# Shaping a nanobody against a U2A'/phosphoprotein 32 family protein

A loop valine, surrounded in the starting model by nanobody side chains, is the landmark of this binding site. It belongs to the target, an animal U2A'/phosphoprotein 32 family A C-terminal domain-containing protein, possibly represented here by a single domain. All structures and binding effects below are computed, and none is measured.

Target sequence: MARITEELIRRRSEHNNLEITTLEEISLHQQDIEKIEHLDKWCRNLKILYLQSNLIPKIENVGRLKYLEYLNLALNNITKVENLSGCESLQKLDFTVNFIGDLLSVESLKVNEHLKEM

Starting nanobody: QVQLQESGGGLVQAGGSLRLSCAASGRTFSIYVMGWFRQAPGKEREFVAAIEWEDGDTKYVDSVKGRFTISRDNSKNTVYLEMNSLKPEDTAVYYCGAILKPSTVFGFLEGFDYWGQGTQVTVSS

The predicted pose of the binder on its target:
Amino acid sequence: MARITEELIRRRSEHNNLEITTLEEISLHQQDIEKIEHLDKWCRNLKILYLQSNLIPKIENVGRLKYLEYLNLALNNITKVENLSGCESLQKLDFTVNFIGDLLSVESLKVNEHLKEM
Amino acid sequence: QVQLQESGGGLVQAGGSLRLSCAASGRTFSIYVMGWFRQAPGKEREFVAAIEWEDGDTKYVDSVKGRFTISRDNSKNTVYLEMNSLKPEDTAVYYCGAILKPSTVFGFLEGFDYWGQGTQVTVSS
Repeated sequence: MARITEELIRRRSEHNNLEITTLEEISLHQQDIEKIEHLDKWCRNLKILYLQSNLIPKIENVGRLKYLEYLNLALNNITKVENLSGCESLQKLDFTVNFIGDLLSVESLKVNEHLKEM
Repeated sequence: QVQLQESGGGLVQAGGSLRLSCAASGRTFSIYVMGWFRQAPGKEREFVAAIEWEDGDTKYVDSVKGRFTISRDNSKNTVYLEMNSLKPEDTAVYYCGAILKPSTVFGFLEGFDYWGQGTQVTVSS
């Protein structure tokens, strides 16, 4: 089980000498991550975030990612679609093969006006 | 359009093993995820395992972790479920499912678009 750290971000993004605040894309695919955290503070300029194949149970701590256009959460343990209203630029969202038990929670995506397909 | 055919079910004693297969045919070049669900008498269909087709990433329900292994053979468009250390509570009809790639992806819940007919697995004590 792993947590998101600055070292993990630098290792996965090839962002060796740059401030991670300038990062626009990161892949945290298959890192045994158990919680989404820190990215909306440390990596505010993210446009593309790959988080598939982790152990994430809840969508959280992404609300300040105003420029995020693509979020991949496939093959995680998420049970509710929530907390995405702050992702004002979101165009694509993938939560294929999760545990969404509250189908009405998908209605929260109505505020994400730039989604290309639901 | 994709058609799915399961095989490999049967009767096995507790502690035994079985290997299920599910062959996909039709427009299989678009397969995104394949997986297995099961339904015991009087219960709702439940997720067992899934595999993402391109990268081979897998996901399992907790009750089968360490006992079941999902795998695929891209050349045969076939997914497998290797079931070891079988228990009577694994008795169910096992269904193969598939999700195809859309132009833009939204997947959630039991969003599997295609299903097989099912294969019976019975584990005797």

Numbering is sequential along each chain, not by an antibody scheme. The landmark is target Val97, contacted by the binder's Val33, Phe47, Ala50 and Lys59. Every swap is in the binder, mostly in its CDR loops. Each candidate is compared with the current lead, and its swaps carry forward only if it takes over.

## Glutamate in place of Asp57, isoleucine in place of Gly107

What comes of enlarging residues in CDR2 and CDR3? The predicted effect is negative. Asp57 hydrogen-bonds to target His29 and Ser53, while Gly107 grazes target Phe95. A longer acid may overshoot its partners, but the candidate has no reliable pose to confirm this.

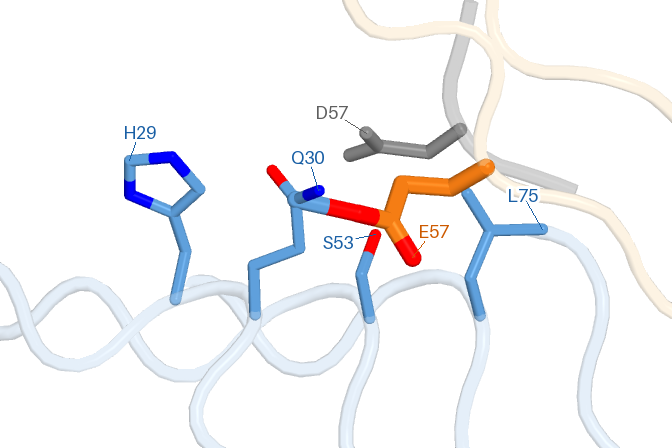
Glutamate in place of Asp57 near target His29 and Ser53, with the old side chain gray, the new orange and the target blue. Each close-up shows one of several predicted models, with close polar atoms joined by dashes; the text follows the consensus of the predictions, so the two can differ.

## Phenylalanine in place of Lys59, asparagine in place of Ile99

Can one position turn aromatic while another turns polar? This candidate is predicted to bind worse, and its placement is uncertain. Lys59 lies against target Leu75, Val97 and Phe99 and hydrogen-bonds to Asn77 and the Asn76 backbone. Phenylalanine cannot supply those bonds. Ile99 only brushes the target.

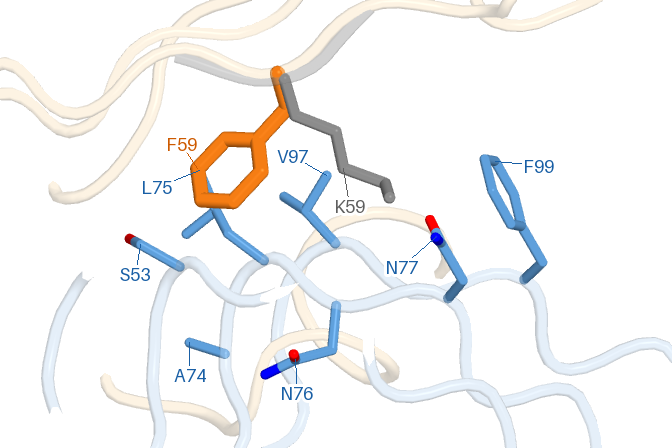
Phenylalanine in place of Lys59, overlaid on the earlier pose near target Leu75, Asn76 and Asn77.

## Phenylalanine in place of Tyr32, proline in place of Phe106

How does the design respond to changing two aromatics? It scores below the lead, with no dependable pose. Tyr32 in CDR1 hydrogen-bonds to target Asp94, and Phe106 in CDR3 rests on target Leu115 and Met118. Removing either the hydroxyl or the large ring could be responsible.

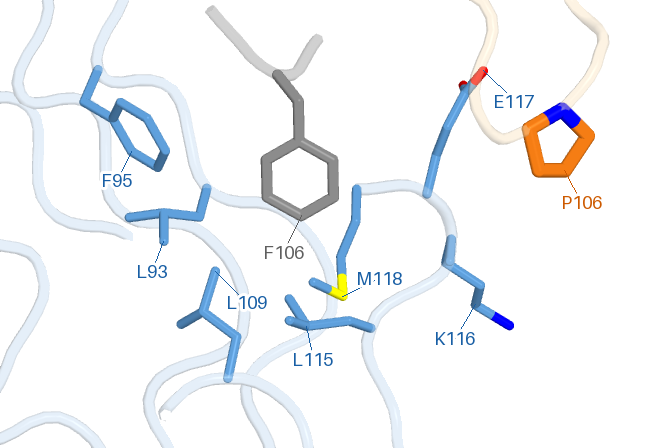
Proline in place of Phe106, overlaid on the earlier pose near target Leu115 and Met118.

## Leucine in place of Phe106 and of Phe112

Can leucine stand in for these CDR3 rings? The pair is predicted to diminish binding. Leucine is hydrophobic but smaller, so it may cover target Leu115 and Met118 less well than Phe106 does. Phe112 just reaches target Val97. The new pose is too uncertain to interpret.

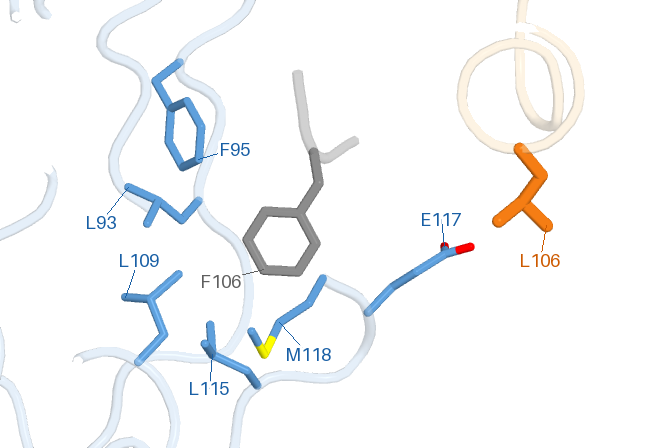
Leucine in place of Phe106, overlaid on the earlier pose near target Leu115 and Met118.

## Leucine in place of Lys59, asparagine in place of Thr104

What if CDR2 gives up a positive charge and CDR3 gains an amide? The swaps are predicted to be harmful, and no clear pose emerges. Thr104 hardly meets the target. Leucine, like phenylalanine, lacks the amine that links Lys59 to the target's asparagines, a plausible cost in both cases.

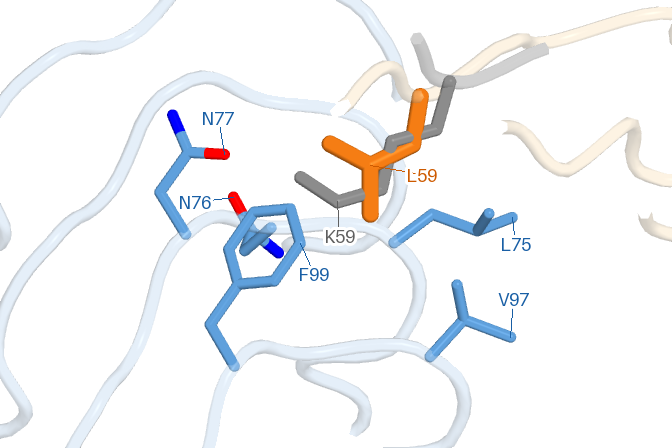
Leucine in place of Lys59, near target Leu75, Asn76 and Asn77.

## Methionine in place of Glu52, valine in place of Ile99, glycine in place of Glu110

What does removing two acids and trimming an isoleucine do? The predicted effect is positive, making this the current lead. Met52 settles against target Leu75, which glutamate only skimmed, and a hydrophobic side chain likely suits that neighbor. Val99 presses on target Thr96, Gly110 edges up to Val97 and Asn98, and binder Asp57 adds contact with target Gln30. No single swap can claim the credit.

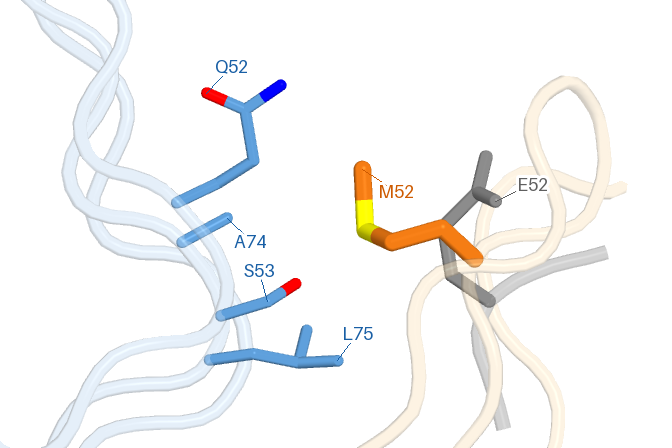
Methionine in place of Glu52, near target Gln52 and Leu75.

## Threonine in place of Tyr32, phenylalanine in place of Val105

How does shrinking a CDR1 residue while enlarging a CDR3 residue fare? It is predicted to bind far worse, without a trustworthy pose. Threonine is probably too short to reach target Asp94 as Tyr32 does. Phenylalanine may also crowd target Leu115 and Lys116, where Val105 sits.

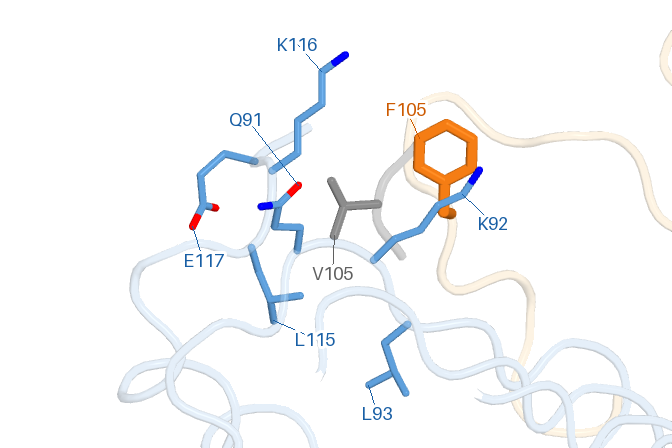
Phenylalanine in place of Val105, overlaid on the earlier pose near target Leu115 and Lys116.

## Serine in place of Lys101, tyrosine in place of Phe108

What follows from bringing two hydroxyls into CDR3? They are predicted to boost binding, and the candidate becomes the current lead. Neither residue at 101 has a lasting contact, and position 108 trades a light touch on target Phe95, Thr96 and Val97 for one on Phe99.

The gain may instead come from a shift in pose. Binder Phe37, Ala50 and Met52 pick up target Phe99, Val97 and Gln52, respectively, while binder Val105 and Leu109 release target Lys116 and Phe95.

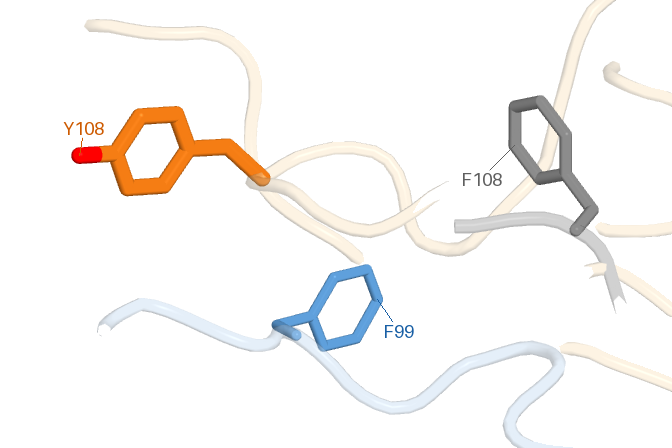
Tyrosine in place of Phe108 near target Phe99, with the old binder overlaid on the new pose.

## Leucine in place of Pro102, tyrosine in place of Gly107

Can CDR3 exchange a proline and a glycine for larger residues? The result scores below the lead. Both originals lightly touch the target, and neither replacement keeps a stable contact. The pose moves, and Lys59 loses its bond to the target's Val97 backbone. Proline and glycine may help set the loop's shape.

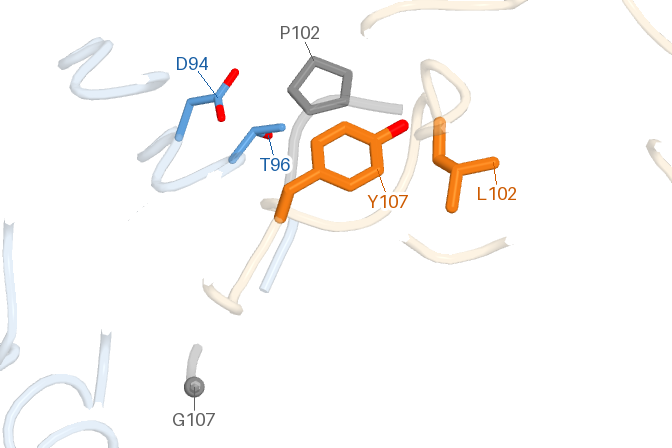
Leucine in place of Pro102 and tyrosine in place of Gly107 near target Asp94 and Thr96, with the old binder overlaid on the new pose.

## Phenylalanine in place of Ser103, valine in place of Phe112

What happens when CDR3 gains one ring and loses another? Predicted binding is much worse. Phe103 keeps serine's backbone bond to target Thr96 and adds packing on Phe95 and Thr96. However, Val112 loses the ring's hold on target Val97, and binder Tyr32, Phe37 and Met52 shed contacts. The losses apparently outweigh the new packing.

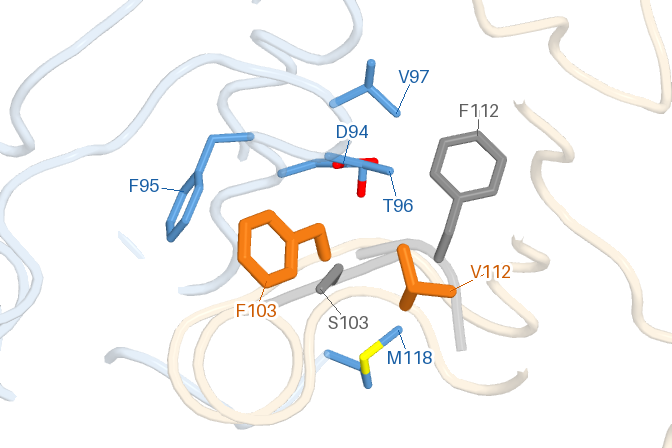
Phenylalanine in place of Ser103 and valine in place of Phe112, near target Phe95, Thr96 and Val97.

## Asparagine in place of Pro102, alanine in place of Ser103 and of Gly110

How much do these modest CDR3 changes matter? The predicted effect is strongly negative. In the lead, the backbone of Ser103 bonds to target Thr96, and that of Gly110 to the Val97 backbone. Both bonds vanish, and Asn102 finds no regular partner. Even small side chains may alter how this loop lies.

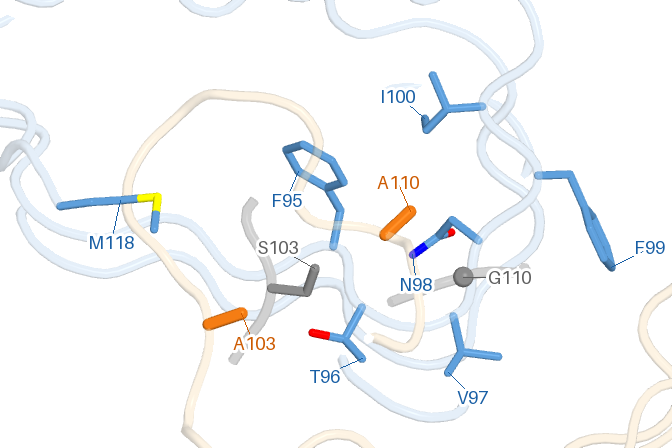
Alanine in place of Ser103 and of Gly110, near target Thr96 and Val97.

## Serine in place of Ala50, threonine in place of Gly110

Is there room for two small polar side chains? They are predicted to be very harmful, and the pose is unresolved. Both sites meet target Val97. Serine puts a hydroxyl by its hydrophobic side chain, while branched threonine may disturb the backbone pairing that Gly110 makes.

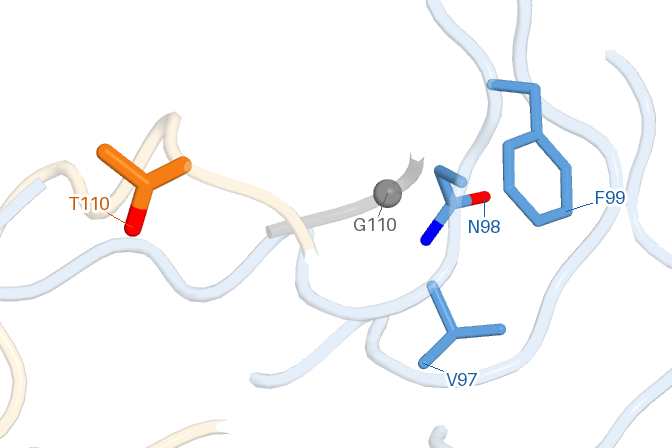
Threonine in place of Gly110, overlaid on the earlier pose near target Val97 and Asn98.

## Glycine in place of Ser101, alanine in place of Gly107

Does it matter where CDR3 carries a glycine? This arrangement is predicted to bind worse. Position 101 still has no consistent contact, and Ala107 loses glycine's light touch on target Asn98, Phe99, Ile100 and Leu103. Other contacts come and go, leaving the cause unclear.

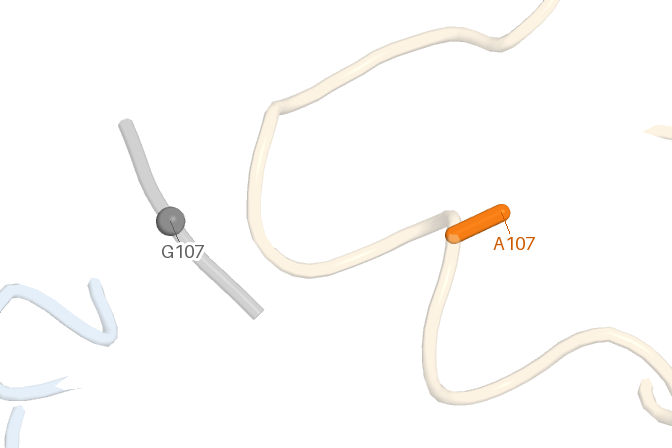
Alanine in place of Gly107, with the old binder overlaid on the new pose and no target residue near enough to draw.

## Leucine in place of Ser101 and of Phe106

How do two leucines suit the reshaped interface? They are predicted to diminish binding. The lead's Phe106 nestles among target Val81, Phe95, Ile100 and Val106, whereas Leu106 merely grazes Leu93 and Glu117. Leu101 adds no lasting contact. That hydrophobic patch seems to favor the ring.

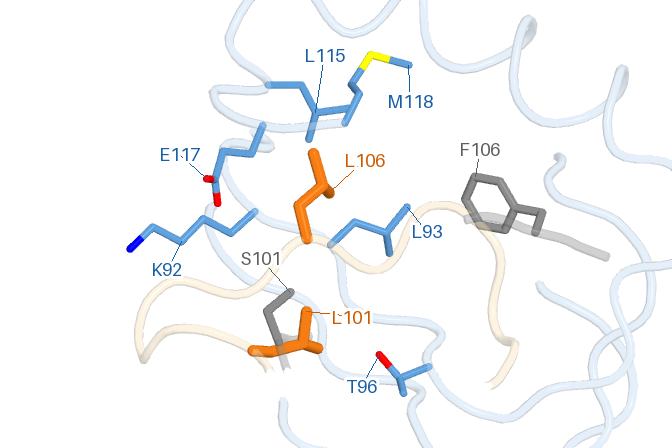
Leucine in place of Ser101 and of Phe106 near target Leu93 and Glu117, with the old binder overlaid on the new pose.

## Aspartate in place of Leu109, proline in place of Gly110

What do a charge and a rigid neighbor bring to CDR3? The candidate scores below the lead. Pro110 preserves the backbone bond to target Val97 and adds packing on Ile100, so that bond alone is not enough. Asp109 loses leucine's slight contact with target Phe99, a poor partner for an acid, and binder Phe37 and Ala50 also lose contacts.

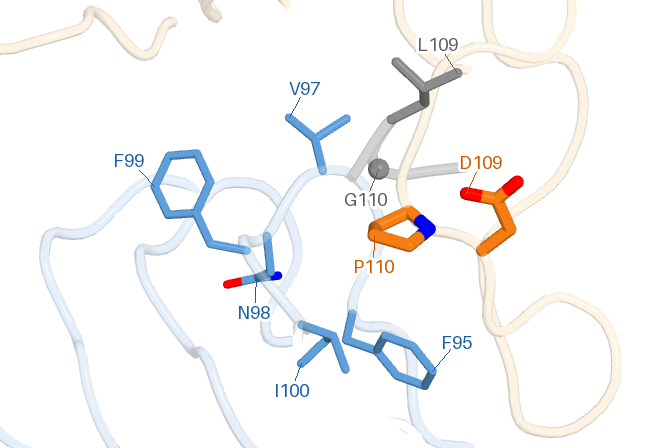
Aspartate in place of Leu109 and proline in place of Gly110, near target Val97, Phe99 and Ile100.

## Leucine in place of Ser103, lysine in place of Thr104, isoleucine in place of Phe106

How does the middle of CDR3 take three swaps? It is predicted to bind far worse. Leu103 loses the backbone bond to target Thr96, Lys104 only skims Met118 as threonine did, and Ile106 retains just a faint contact with Phe95. Gly110 also unpairs from target Val97, suggesting a wider disturbance of the loop.

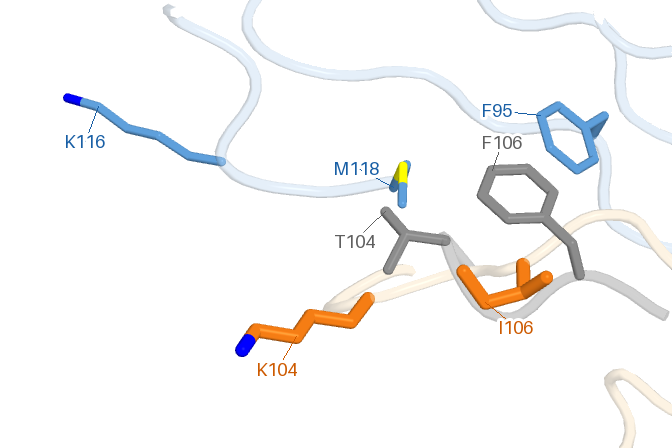
Lysine in place of Thr104 and isoleucine in place of Phe106 near target Phe95 and Met118, with the old binder overlaid on the new pose.

## Glycine in place of Ser103, isoleucine in place of Thr104

What if one residue shrinks while its neighbor grows? The pair is predicted to be helpful, giving a new current lead. Gly103 keeps the backbone bond to target Thr96 and adds bonds to Asp94 and the Phe95 backbone. Where threonine brushed target Met118, Ile104 fits against Leu93, Phe95, Leu109 and Met118. Glycine may let the loop come close enough to seat the isoleucine, although binder Ala50 loosens from target Val97.

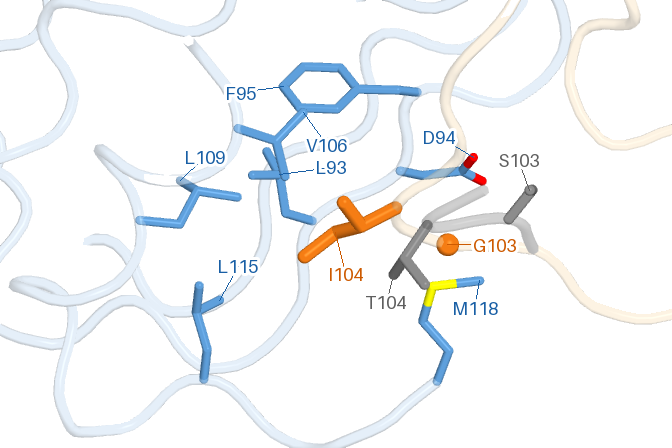
Glycine in place of Ser103 and isoleucine in place of Thr104, near target Leu93, Asp94, Phe95 and Met118.

## Valine in place of Ala50, serine in place of Thr58, histidine in place of Gly103

How do two conservative CDR2 swaps combine with a CDR3 histidine? The predicted effect is sharply negative. Val50 packs more closely on target Leu75 and Val97, and Ser58 stays peripheral. His103 keeps the bond to target Thr96 but loses those to Asp94 and Phe95, perhaps because a side chain hinders close approach. Binder Tyr32, Phe47 and Met52 lose contacts too.

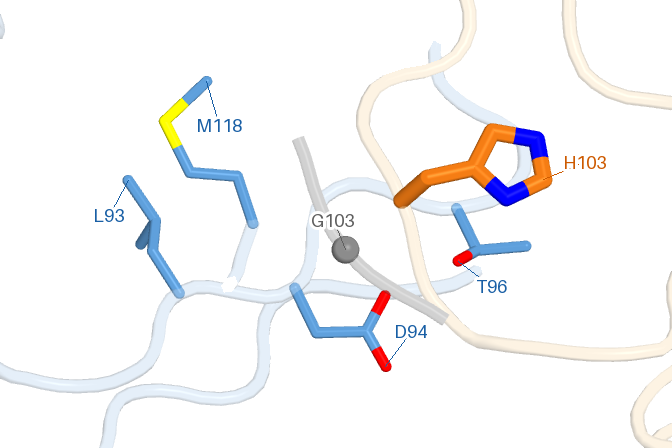
Histidine in place of Gly103, near target Asp94 and Thr96.

## What the target wants

The best design carries Met52, Val99, Ser101, Gly103, Ile104, Tyr108 and Gly110. It is predicted to bind far better than the start, with moderate confidence in its modelled interface.

Final nanobody: QVQLQESGGGLVQAGGSLRLSCAASGRTFSIYVMGWFRQAPGKEREFVAAIMWEDGDTKYVDSVKGRFTISRDNSKNTVYLEMNSLKPEDTAVYYCGAVLSPGIVFGYLGGFDYWGQGTQVTVSS

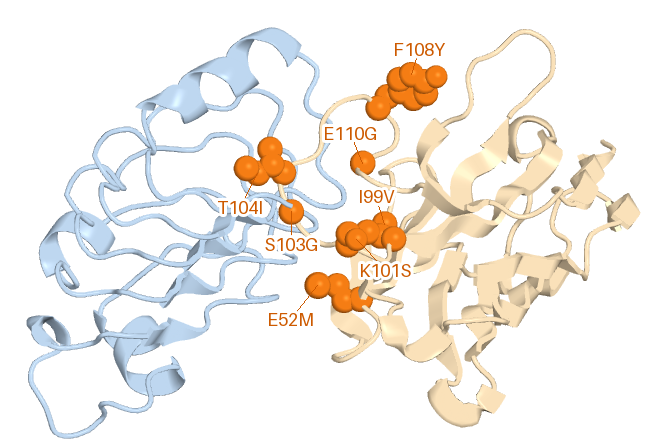
The final complex, with the target pale blue, the binder pale orange and side chains that differ from the start as orange spheres.

Because swaps come in groups, preferences at single positions are inferences. The predictions favor a CDR3 whose backbone hydrogen-bonds along the target from Asp94 to Ile100, with glycines at binder positions 103, 107 and 110. They favor hydrophobic cover around it: binder Ile104 on target Leu93, Phe95, Leu109 and Met118, binder Phe106 on target Leu103 and Val106, and binder Tyr108 on target Phe99. Binder Phe47 and Phe112 cover target Val97, while Val99 and Met52 meet target Thr96 and Leu75.

The favored polar anchors are binder Tyr32 for target Asn72 and Asp94, binder Asp57 for target His29 and Ser53, and binder Lys59 for target Asn77 and the Asn76 and Val97 backbones. The predictions argue against altering these anchors, replacing the rings at binder positions 106 and 112, or adding side chains to the three glycines, even when a swap gains local packing.